Editing an antibody Fv against a high-potential iron-sulfur protein

The starting design is an antibody Fv modelled against the high-potential iron-sulfur protein of Oceanospirillum.

Target: MLLACTAPTIPFISSPVLAAFPVLKERDSAARALHYKADVRDVRHPKYQSGQNCANCQLFNFIDNGCVLFSSNSVSPNGWCQAWVKKV

Starting design: VH: EVQLQQPGPVLVKPGASVRMSCKASGYTFTSYNMNWVKQSHGKSLEWIGIINPGRGYTKYNQKFKGKATLTVDTSSSTAYMELNSLTSEDSAVYYCTRLILDSGGDIGLVYWGQGTSVTVSS VL: DVVLTQTPLSLPVNIGDQASISCKSTKSELESGSAGLIDWYLQKPGQSPQLLIYLDSNRASGVPDRFSGSGSGTDFTLKISRVEAEDLGVYYCFQLGAQFTFGSGTKLEIK

Co-folded model of the target and the binder:
């Protein structure tokens, strides 16, 4: 004899969900302005120095991959742009 | 045309707080970061902080942490700065200014409000 | 901490003179691995600052070609080839990025 237990279905009340920032694309206007690359291996900019990336930049927010300069986007942690400054 | 409208001069007493506005028009408010800049009488410009209007994400100059609080109201396209525990050293003109990062145009603090003069006087 | 030091603090000139303003950042910026992204602003008497030069050397829209910016590393220069009366005011360099720092300012005065 199988007992089927059906839990009462509670209506799910949608909470506002904070949308993730869309990932910055290299062709986006702000990205081109700062010579952003999503991968440091593609960087050819004269100011680039080996070892720099978004993940070790002062402007980077590890929690959401945000960047202070890119108002509406997340950035690639292994990316780079001309505004890079060492995290202290 | 882009405009950043700031209120006129205010006189406040020491120890009080003041909140000043920067009403933006002529562009998509959430697409550009807003900066605040202090200019004491006859002195250099000091960057206070930057706010991302889409998330409210902020970064402050270390000198202004605990003194200034930046917020936005995206429904009214308005940025705000609150200064607390006012002293005479807070007497200054305060500008809002929009950071532009377009590859086809100027890059930097291109649009400035006219400034709000704050005078802290006993 | 990064400091932008401008020299001179006051620059008296005659109309038609060449003017040169220096902006230097501290050595600690070199230790951080990056420098540059210098803007130049002019604040005329009674006005808000206005952008003259961005990203070291690019003239902003409407800025006359007598203004030029140059430099690299920690040393940056704004030059005015022939000073005109409307060039009066205080010039500021500004570092875009994590420092977000204005220079000390240089007051251009006509003798």
């Amino acid at each position: 004899m199988l007992l089927a237990c059906t839990a009462p279905t509670i209506p799910f009340i949608s909470s506002p969900v904070l949308a993730a920032f869309p990932v910055l694309k290299e062709r986006d206007s702000a990205a081109r302005a700062l010579h952003y690359k999503a991968d440091v291996r593609d960087v050819r900019h004269p100011k680039y120095q080996s070892g720099q990336n978004c993940a070790n930049c002062q402007l980077f927010n590890f929690i959401d991959n945000g960047c202070v300069l890119f108002s509406s986007n997340s950035v690639s942690p292994n990316g780079w742009c001309q505004a890079w400054v060492k995290k202290v | 045309e882009v405009q950043l409208q700031q209120p006129g001069p205010v006189l406040v007493k020491p120890g009080a707080s003041v909140r000043m506005s920067c009403k933006a028009s002529g562009y998509t408010f959430t697409s550009y970061n807003m900066n605040w800049v202090k200019q004491s009488h006859g002195k250099s410009l000091e960057w206070i902080g930057i706010i991302n209007p889409g998330r409210g994400y902020t970064k402050y100059n270390q000198k202004f942490k605990g003194k200034a609080t930046l917020t936005v109201d995206t429904s009214s396209s308005t940025a705000y700065m609150e200064l607390n525990s006012l002293t005479s050293e807070d007497s200054a003109v305060y500008y809002c200014t929009r950071l532009i990062l377009d590859s086809g145009g100027d890059i930097g603090l291109v649009y400035w409000g006219q400034g709000t003069s704050v005078t802290v006087s006993s | 901490d990064v400091v932008l030091t401008q020299t001179p603090l006051s620059l008296p000139v005659n109309i038609g003179d060449q003017a040169s303003i220096s902006c230097k950042s501290t050595k600690s910026e070199l230790e951080s691995g990056s420098a540059g992204l210098i803007d130049w602003y002019l604040q005329k008497p009674g006005q808000s600052p206005q952008l003259l030069i961005y990203l070291d050397s690019n003239r902003a829209s409407g800025v006359p070609d007598r203004f030029s910016g140059s430099g690299s590393g920690t040393d940056f220069t704004l030059k005015i080839s022939r000073v005109e009366a409307e060039d009066l005011g205080v010039y500021y360099c500004f570092q875009l990025g994590a420092q977000f720092t204005f220079g000390s300012g240089t007051k251009l005065e006509i003798k």

H: and L: mark the binder's heavy and light chains, each numbered sequentially, and unprefixed residues are the target's. CDR-H1 and CDR-H2 meet the target loop around Val68 and Ser71, CDR-H3 lies against the helix spanning Ser29 to Leu34, and the light chain reaches Lys47, Leu59 and Val85. However plausible, all structures and outcomes here are computed, not measured. Each step edits the reference, the best design so far, and only improvements carry forward.

1. What is the verdict on L:A98F/L:F100M, where L:Ala98 touches Gln58, Leu59 and Val85, and L:Phe100 touches Leu69? Detrimental, by prediction. The new phenylalanine keeps only Val85 and the methionine hardly reaches Leu69, suggesting a poorer fit for CDR-L3.

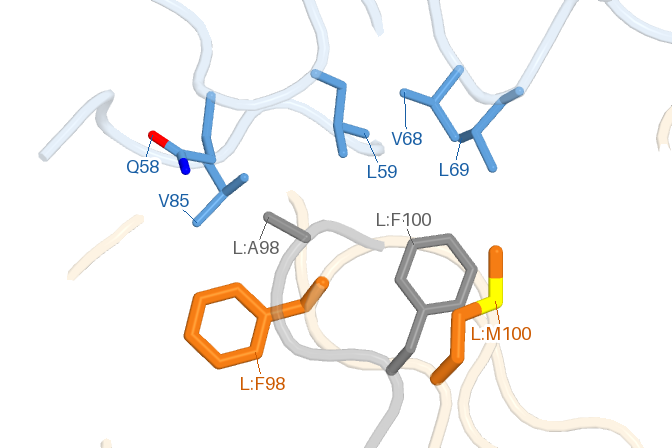
L:A98F/L:F100M near Leu59, Leu69 and Val85, with old side chains gray, new ones orange and target residues blue. In every panel, a dashed line is a polar contact in that particular model; the text counts only contacts that most of the models share.

2. How does binding shift, if at all, with H:Y57D/L:A98Y, which replaces a tyrosine against Asn61 and Val68 and the alanine against Gln58, Leu59 and Val85? Predicted binding shifts downward. H:Asp57 hydrogen-bonds to Asn61 but loses Val68 and sits near Asp64, which probably repels it. L:Tyr98 trades Leu59 for Val88.

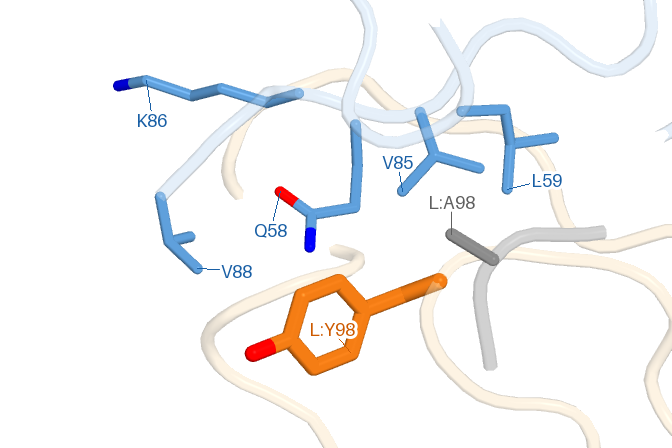
L:A98Y near Gln58, Leu59, Val85 and Val88.

3. Does H:L101V/H:S103A weaken the interaction, given that H:Leu101 touches Ala30, Leu34 and Leu69, and H:Ser103 hydrogen-bonds to Ser29 and Arg32? No, the modelled interaction is essentially unaffected, and the reference stays. Valine loses Leu69 and alanine loses the Arg32 bond, but both still lie against the helix, where an added backbone bond to Ser29 may compensate.

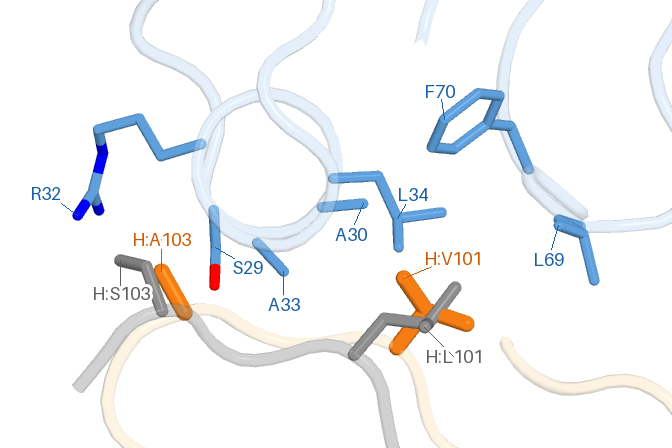
H:L101V/H:S103A near Ser29, Arg32, Leu34 and Leu69.

4. Does L:E31F/L:D56N damage the interface, where L:Glu31 grazes Lys86 and L:Asp56 forms a salt bridge with Lys47? Yes, binding is expected to suffer. L:Phe31 finds Val85, but the uncharged L:Asn56 holds no lasting contact. The lost charge pair may outweigh the new hydrophobic contact.

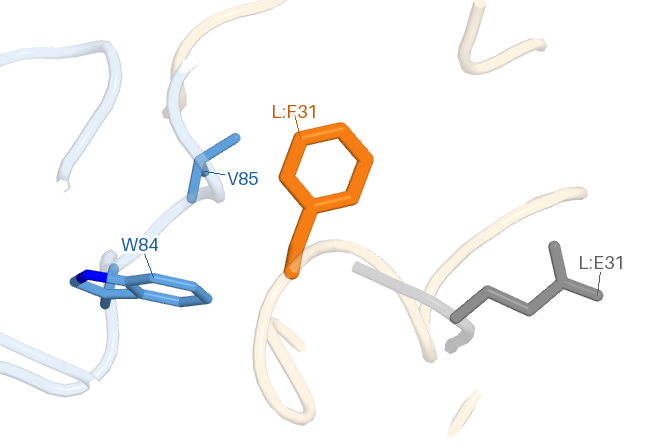
L:E31F near Trp84 and Val85, with the old binder laid onto the new pose.

5. Is binding increased, decreased or unchanged by H:L101M/L:A98P, at the leucine touching Ala30, Leu34 and Leu69 and the alanine touching Gln58, Leu59 and Val85? Decreased, as computed. Methionine gives up Ala30 and proline retains only Val85, so thinner packing at either site could be responsible.

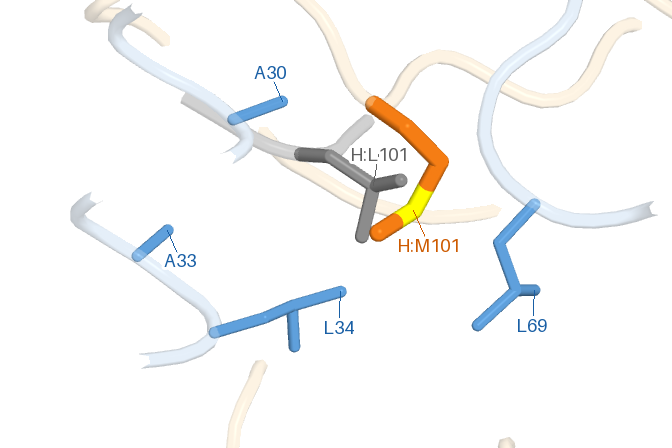
H:L101M near Ala30, Leu34 and Leu69.

6. What is the verdict on H:S103P/L:D56E, replacing the serine bonded to Ser29 and Arg32 and the aspartate paired with Lys47? The prediction is detrimental. Glutamate preserves the salt bridge. Proline rests against the helix but, lacking a backbone NH and a hydroxyl, loses both hydrogen bonds, which is plausibly the cost.

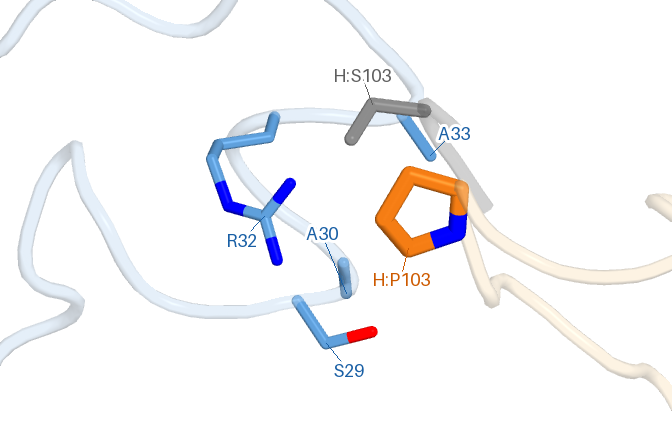
H:S103P near Ser29, Arg32 and Ala33.

7. Which way, if any, does binding move with H:N52H/H:S103D, where H:Asn52 bonds to the Ser71 backbone and H:Ser103 to Ser29 and Arg32? Predicted binding moves upward, and this becomes the reference. H:His52 keeps the Ser71 bond and adds contact with Phe21, while H:Asp103 only brushes Ser29. The ring contact may help, though neither edit is tested alone.

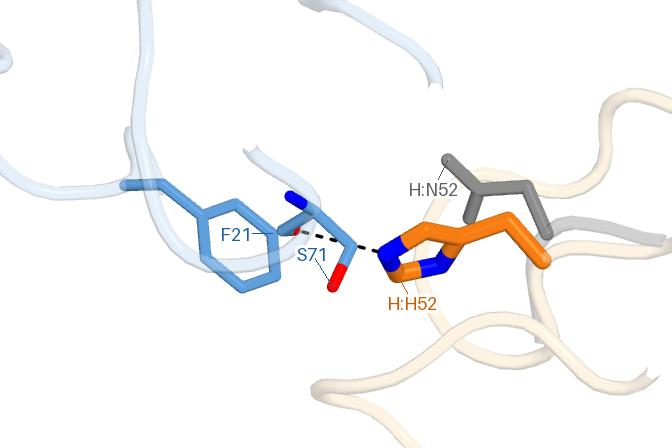
H:N52H near Phe21 and Ser71, with the old binder laid onto the new pose.

8. Does H:N33T/H:H52G weaken the interaction, given that H:Asn33 bonds to the Val68 backbone and H:His52 engages Phe21 and Ser71? No, the modelled interaction tightens, giving a new reference. H:Thr33 rests against Leu69 and Ser71. Glycine makes little contact itself, but the H:Thr30 backbone now bonds to Ser71 and Ser72, and the H:Gly54 backbone to Ser71. Smaller side chains seem to let these loops settle closer.

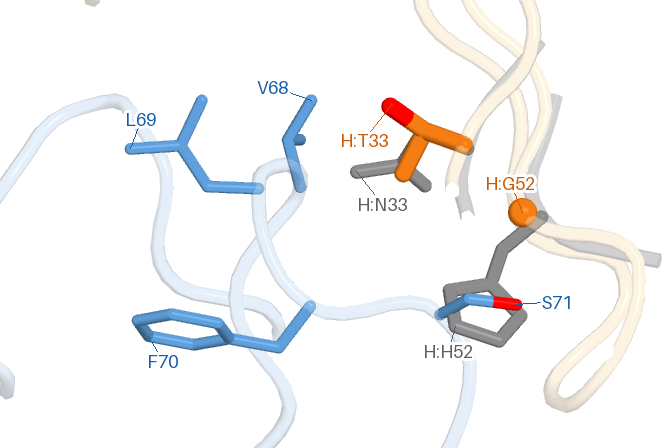
H:N33T/H:H52G near Val68, Leu69 and Ser71, with the old binder laid onto the new pose.

9. Does H:T30S/H:I50W harm the interface, where the H:Thr30 backbone bonds to Ser71 and Ser72, and H:Ile50 touches Val68? Yes, predicted binding suffers badly. Tryptophan still meets Val68, but H:Ser30, H:Thr33 and H:Gly54 all lose their hold on Ser71. The large indole may wedge the loops away from the target.

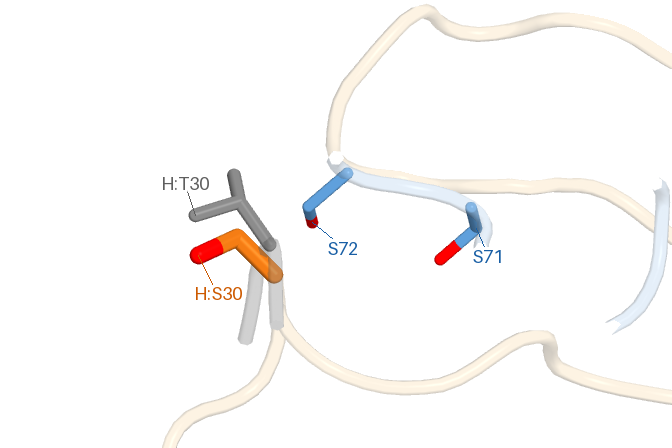
H:T30S near Ser71 and Ser72.

10. Does binding rise, fall or hold with H:S31N/H:L101F, where H:Ser31 skims Ser71 and Ser72, and H:Leu101 meets Ala30, Leu34, Leu69 and Phe70? It is predicted to hold, and the reference stays. H:Asn31 remains peripheral. H:Phe101 loses Phe70 and a backbone bond to Ala30 but covers the rest of this hydrophobic patch, which apparently suffices.

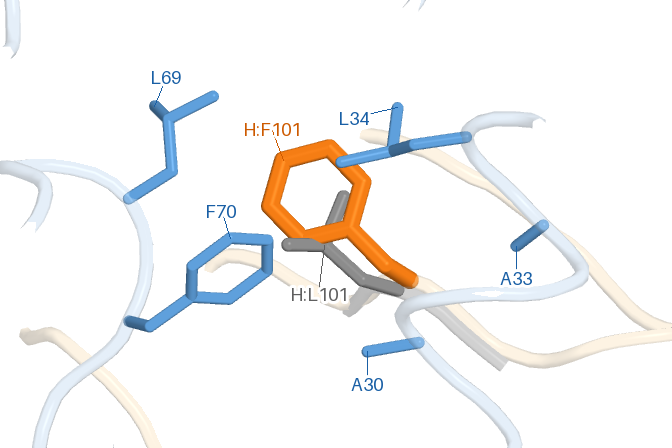
H:L101F near Ala30, Leu34, Leu69 and Phe70.

11. What is the verdict on H:I100N/L:G33D, where H:Ile100 has no stable target contact and L:Gly33 grazes Gln52 and Trp84? Beneficial, as computed, and both edits join the reference. L:Asp33 forms a salt bridge with Lys86, and H:Tyr57 gains a bond to the Val68 backbone. The charge pair is a likely contributor, although H:Asn100, still off the target, could act through loop shape.

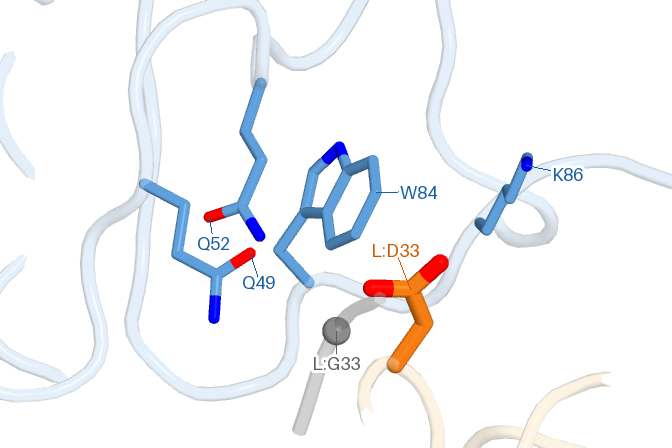
L:G33D near Gln52, Trp84 and Lys86.

12. How does binding respond to H:Y32S/H:I107K, where H:Tyr32 brushes Ser71 and H:Ile107 lies against Ala33? Modelled binding shifts downward. Both replacements keep those contacts, but H:Tyr57 loses its Val68 bond and H:Leu101 loses Leu69. Lysine's charge may sit poorly beside nonpolar Ala33, or the removed tyrosine may support the loops.

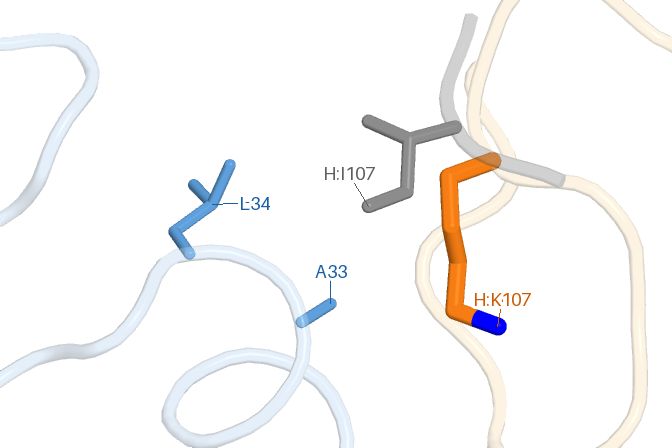
H:I107K near Ala33 and Leu34.

13. Does H:G54Y/L:G36R weaken the interaction, given that the H:Gly54 backbone bonds to Ser71 and L:Gly36 skims Lys47? Yes, it greatly weakens the predicted interaction. Tyrosine reaches Phe21 and Ser72, but both it and neighbouring H:Arg55 lose their backbone bonds to Ser71, suggesting that this turn needs glycine's compactness. L:Arg36 gains no contact and brings a like charge toward Lys47.

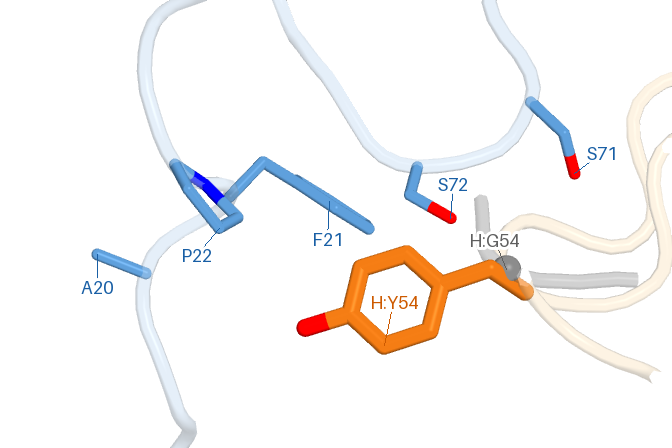
H:G54Y near Phe21, Ser71 and Ser72.

14. Does H:S31T/L:L37D damage the interface, where H:Ser31 grazes Ser71 and Ser72, and L:Leu37 touches Ala83? Yes, binding is expected to suffer. H:Thr31 stays marginal, while L:Asp37 leaves Ala83 for a salt bridge with Lys47 and a hydrogen bond to Gln82. These gains do not explain the decline, though stripping water from a carboxylate may cost more than they return.

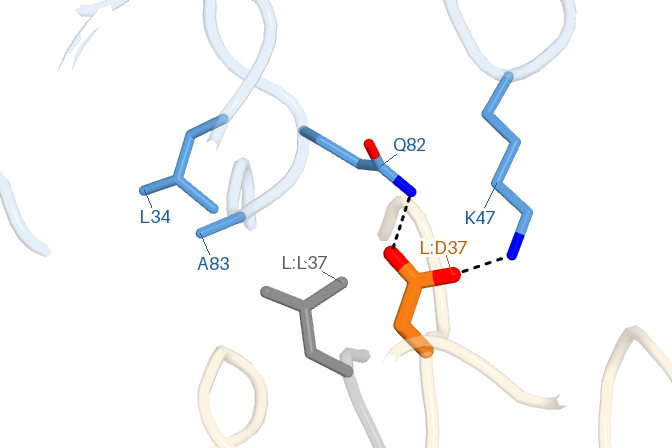
L:L37D near Lys47, Gln82 and Ala83.

15. Is binding increased, decreased or unchanged by H:G52F/L:F100Y, where H:Gly52 just reaches Ser71 and L:Phe100 meets Leu59, Val68 and Leu69? Sharply decreased, by prediction. H:Phe52 touches Val68, H:Thr30 loses its bonds to Ser71 and Ser72, and L:Tyr100 merely brushes Val68. Bulk may undo the close approach from step 8, and a hydroxyl may suit the hydrophobic patch poorly.

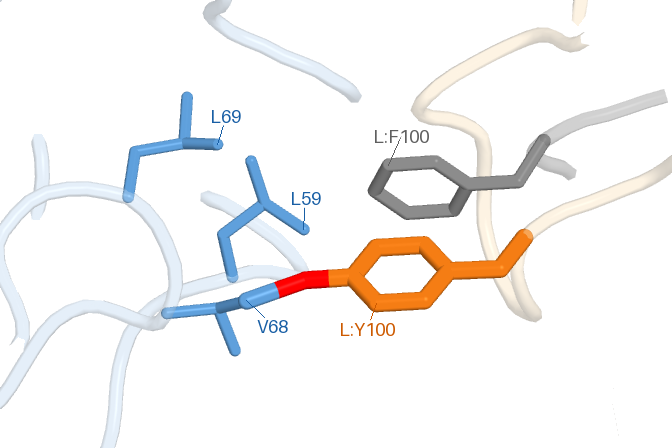
L:F100Y near Leu59, Val68 and Leu69.

16. What is the verdict on H:R55G/H:L99K, where H:Leu99 skims Leu69 and H:Arg55 touches Phe21, pairs with Asp64 and bonds to the backbones of Cys67, Phe70, Ser71 and Asn73? Severely detrimental, as computed. No reliable placement of the binder emerges, so new contacts cannot be described. Losing the arginine's network is a likely cause, though the new lysine may contribute.

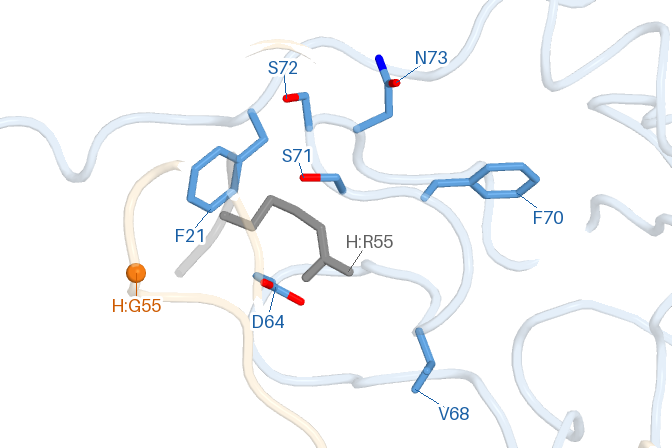
H:R55G near Phe21, Asp64, Ser71 and Asn73, with the variant laid onto the earlier design's pose.

The best design is the reference from step 11, which carries H:N33T/H:N52G/H:I100N/H:S103D/L:G33D. It is predicted to bind far better than the start, with a confidently modelled interface in which H:Asp103 pairs with Arg32.

Final design: VH: EVQLQQPGPVLVKPGASVRMSCKASGYTFTSYTMNWVKQSHGKSLEWIGIIGPGRGYTKYNQKFKGKATLTVDTSSSTAYMELNSLTSEDSAVYYCTRLNLDDGGDIGLVYWGQGTSVTVSS VL: DVVLTQTPLSLPVNIGDQASISCKSTKSELESDSAGLIDWYLQKPGQSPQLLIYLDSNRASGVPDRFSGSGSGTDFTLKISRVEAEDLGVYYCFQLGAQFTFGSGTKLEIK

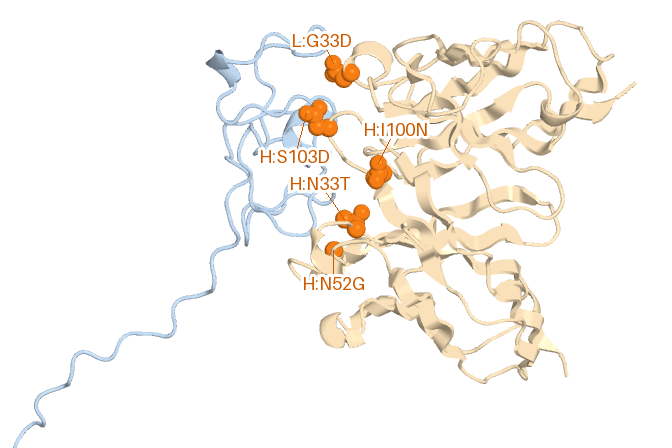
The whole final complex, with the target pale blue, the binder pale orange and side chains that differ from the start as orange spheres.

The predictions favor a close backbone fit around Ser71, with glycine at H:52 and H:54, compact H:Thr33 and H:Ile50, and the H:Thr30 backbone within bonding reach. H:Arg55 ties into that same loop and Asp64, while H:Tyr57 covers Val68. They also favor nonpolar side chains against the hydrophobic surface: L:Phe100 on Leu59, Val68 and Leu69, small L:Ala98 by Val85, L:Leu37 on Ala83, H:Ile107 on Ala33, and leucine at H:101, where valine and phenylalanine appear tolerated. Aspartates at H:103, L:33 and L:56 complement Arg32, Lys86 and Lys47, respectively.

Because the edits come in pairs, single-position preferences remain inferences. With that limit, the predictions disfavor large aromatics at H:50, H:52 or H:54 once the loops sit close, removal of H:Arg55 or the L:Asp56 charge, an acid beside Asp64, and charged or polar replacements at the hydrophobic contacts.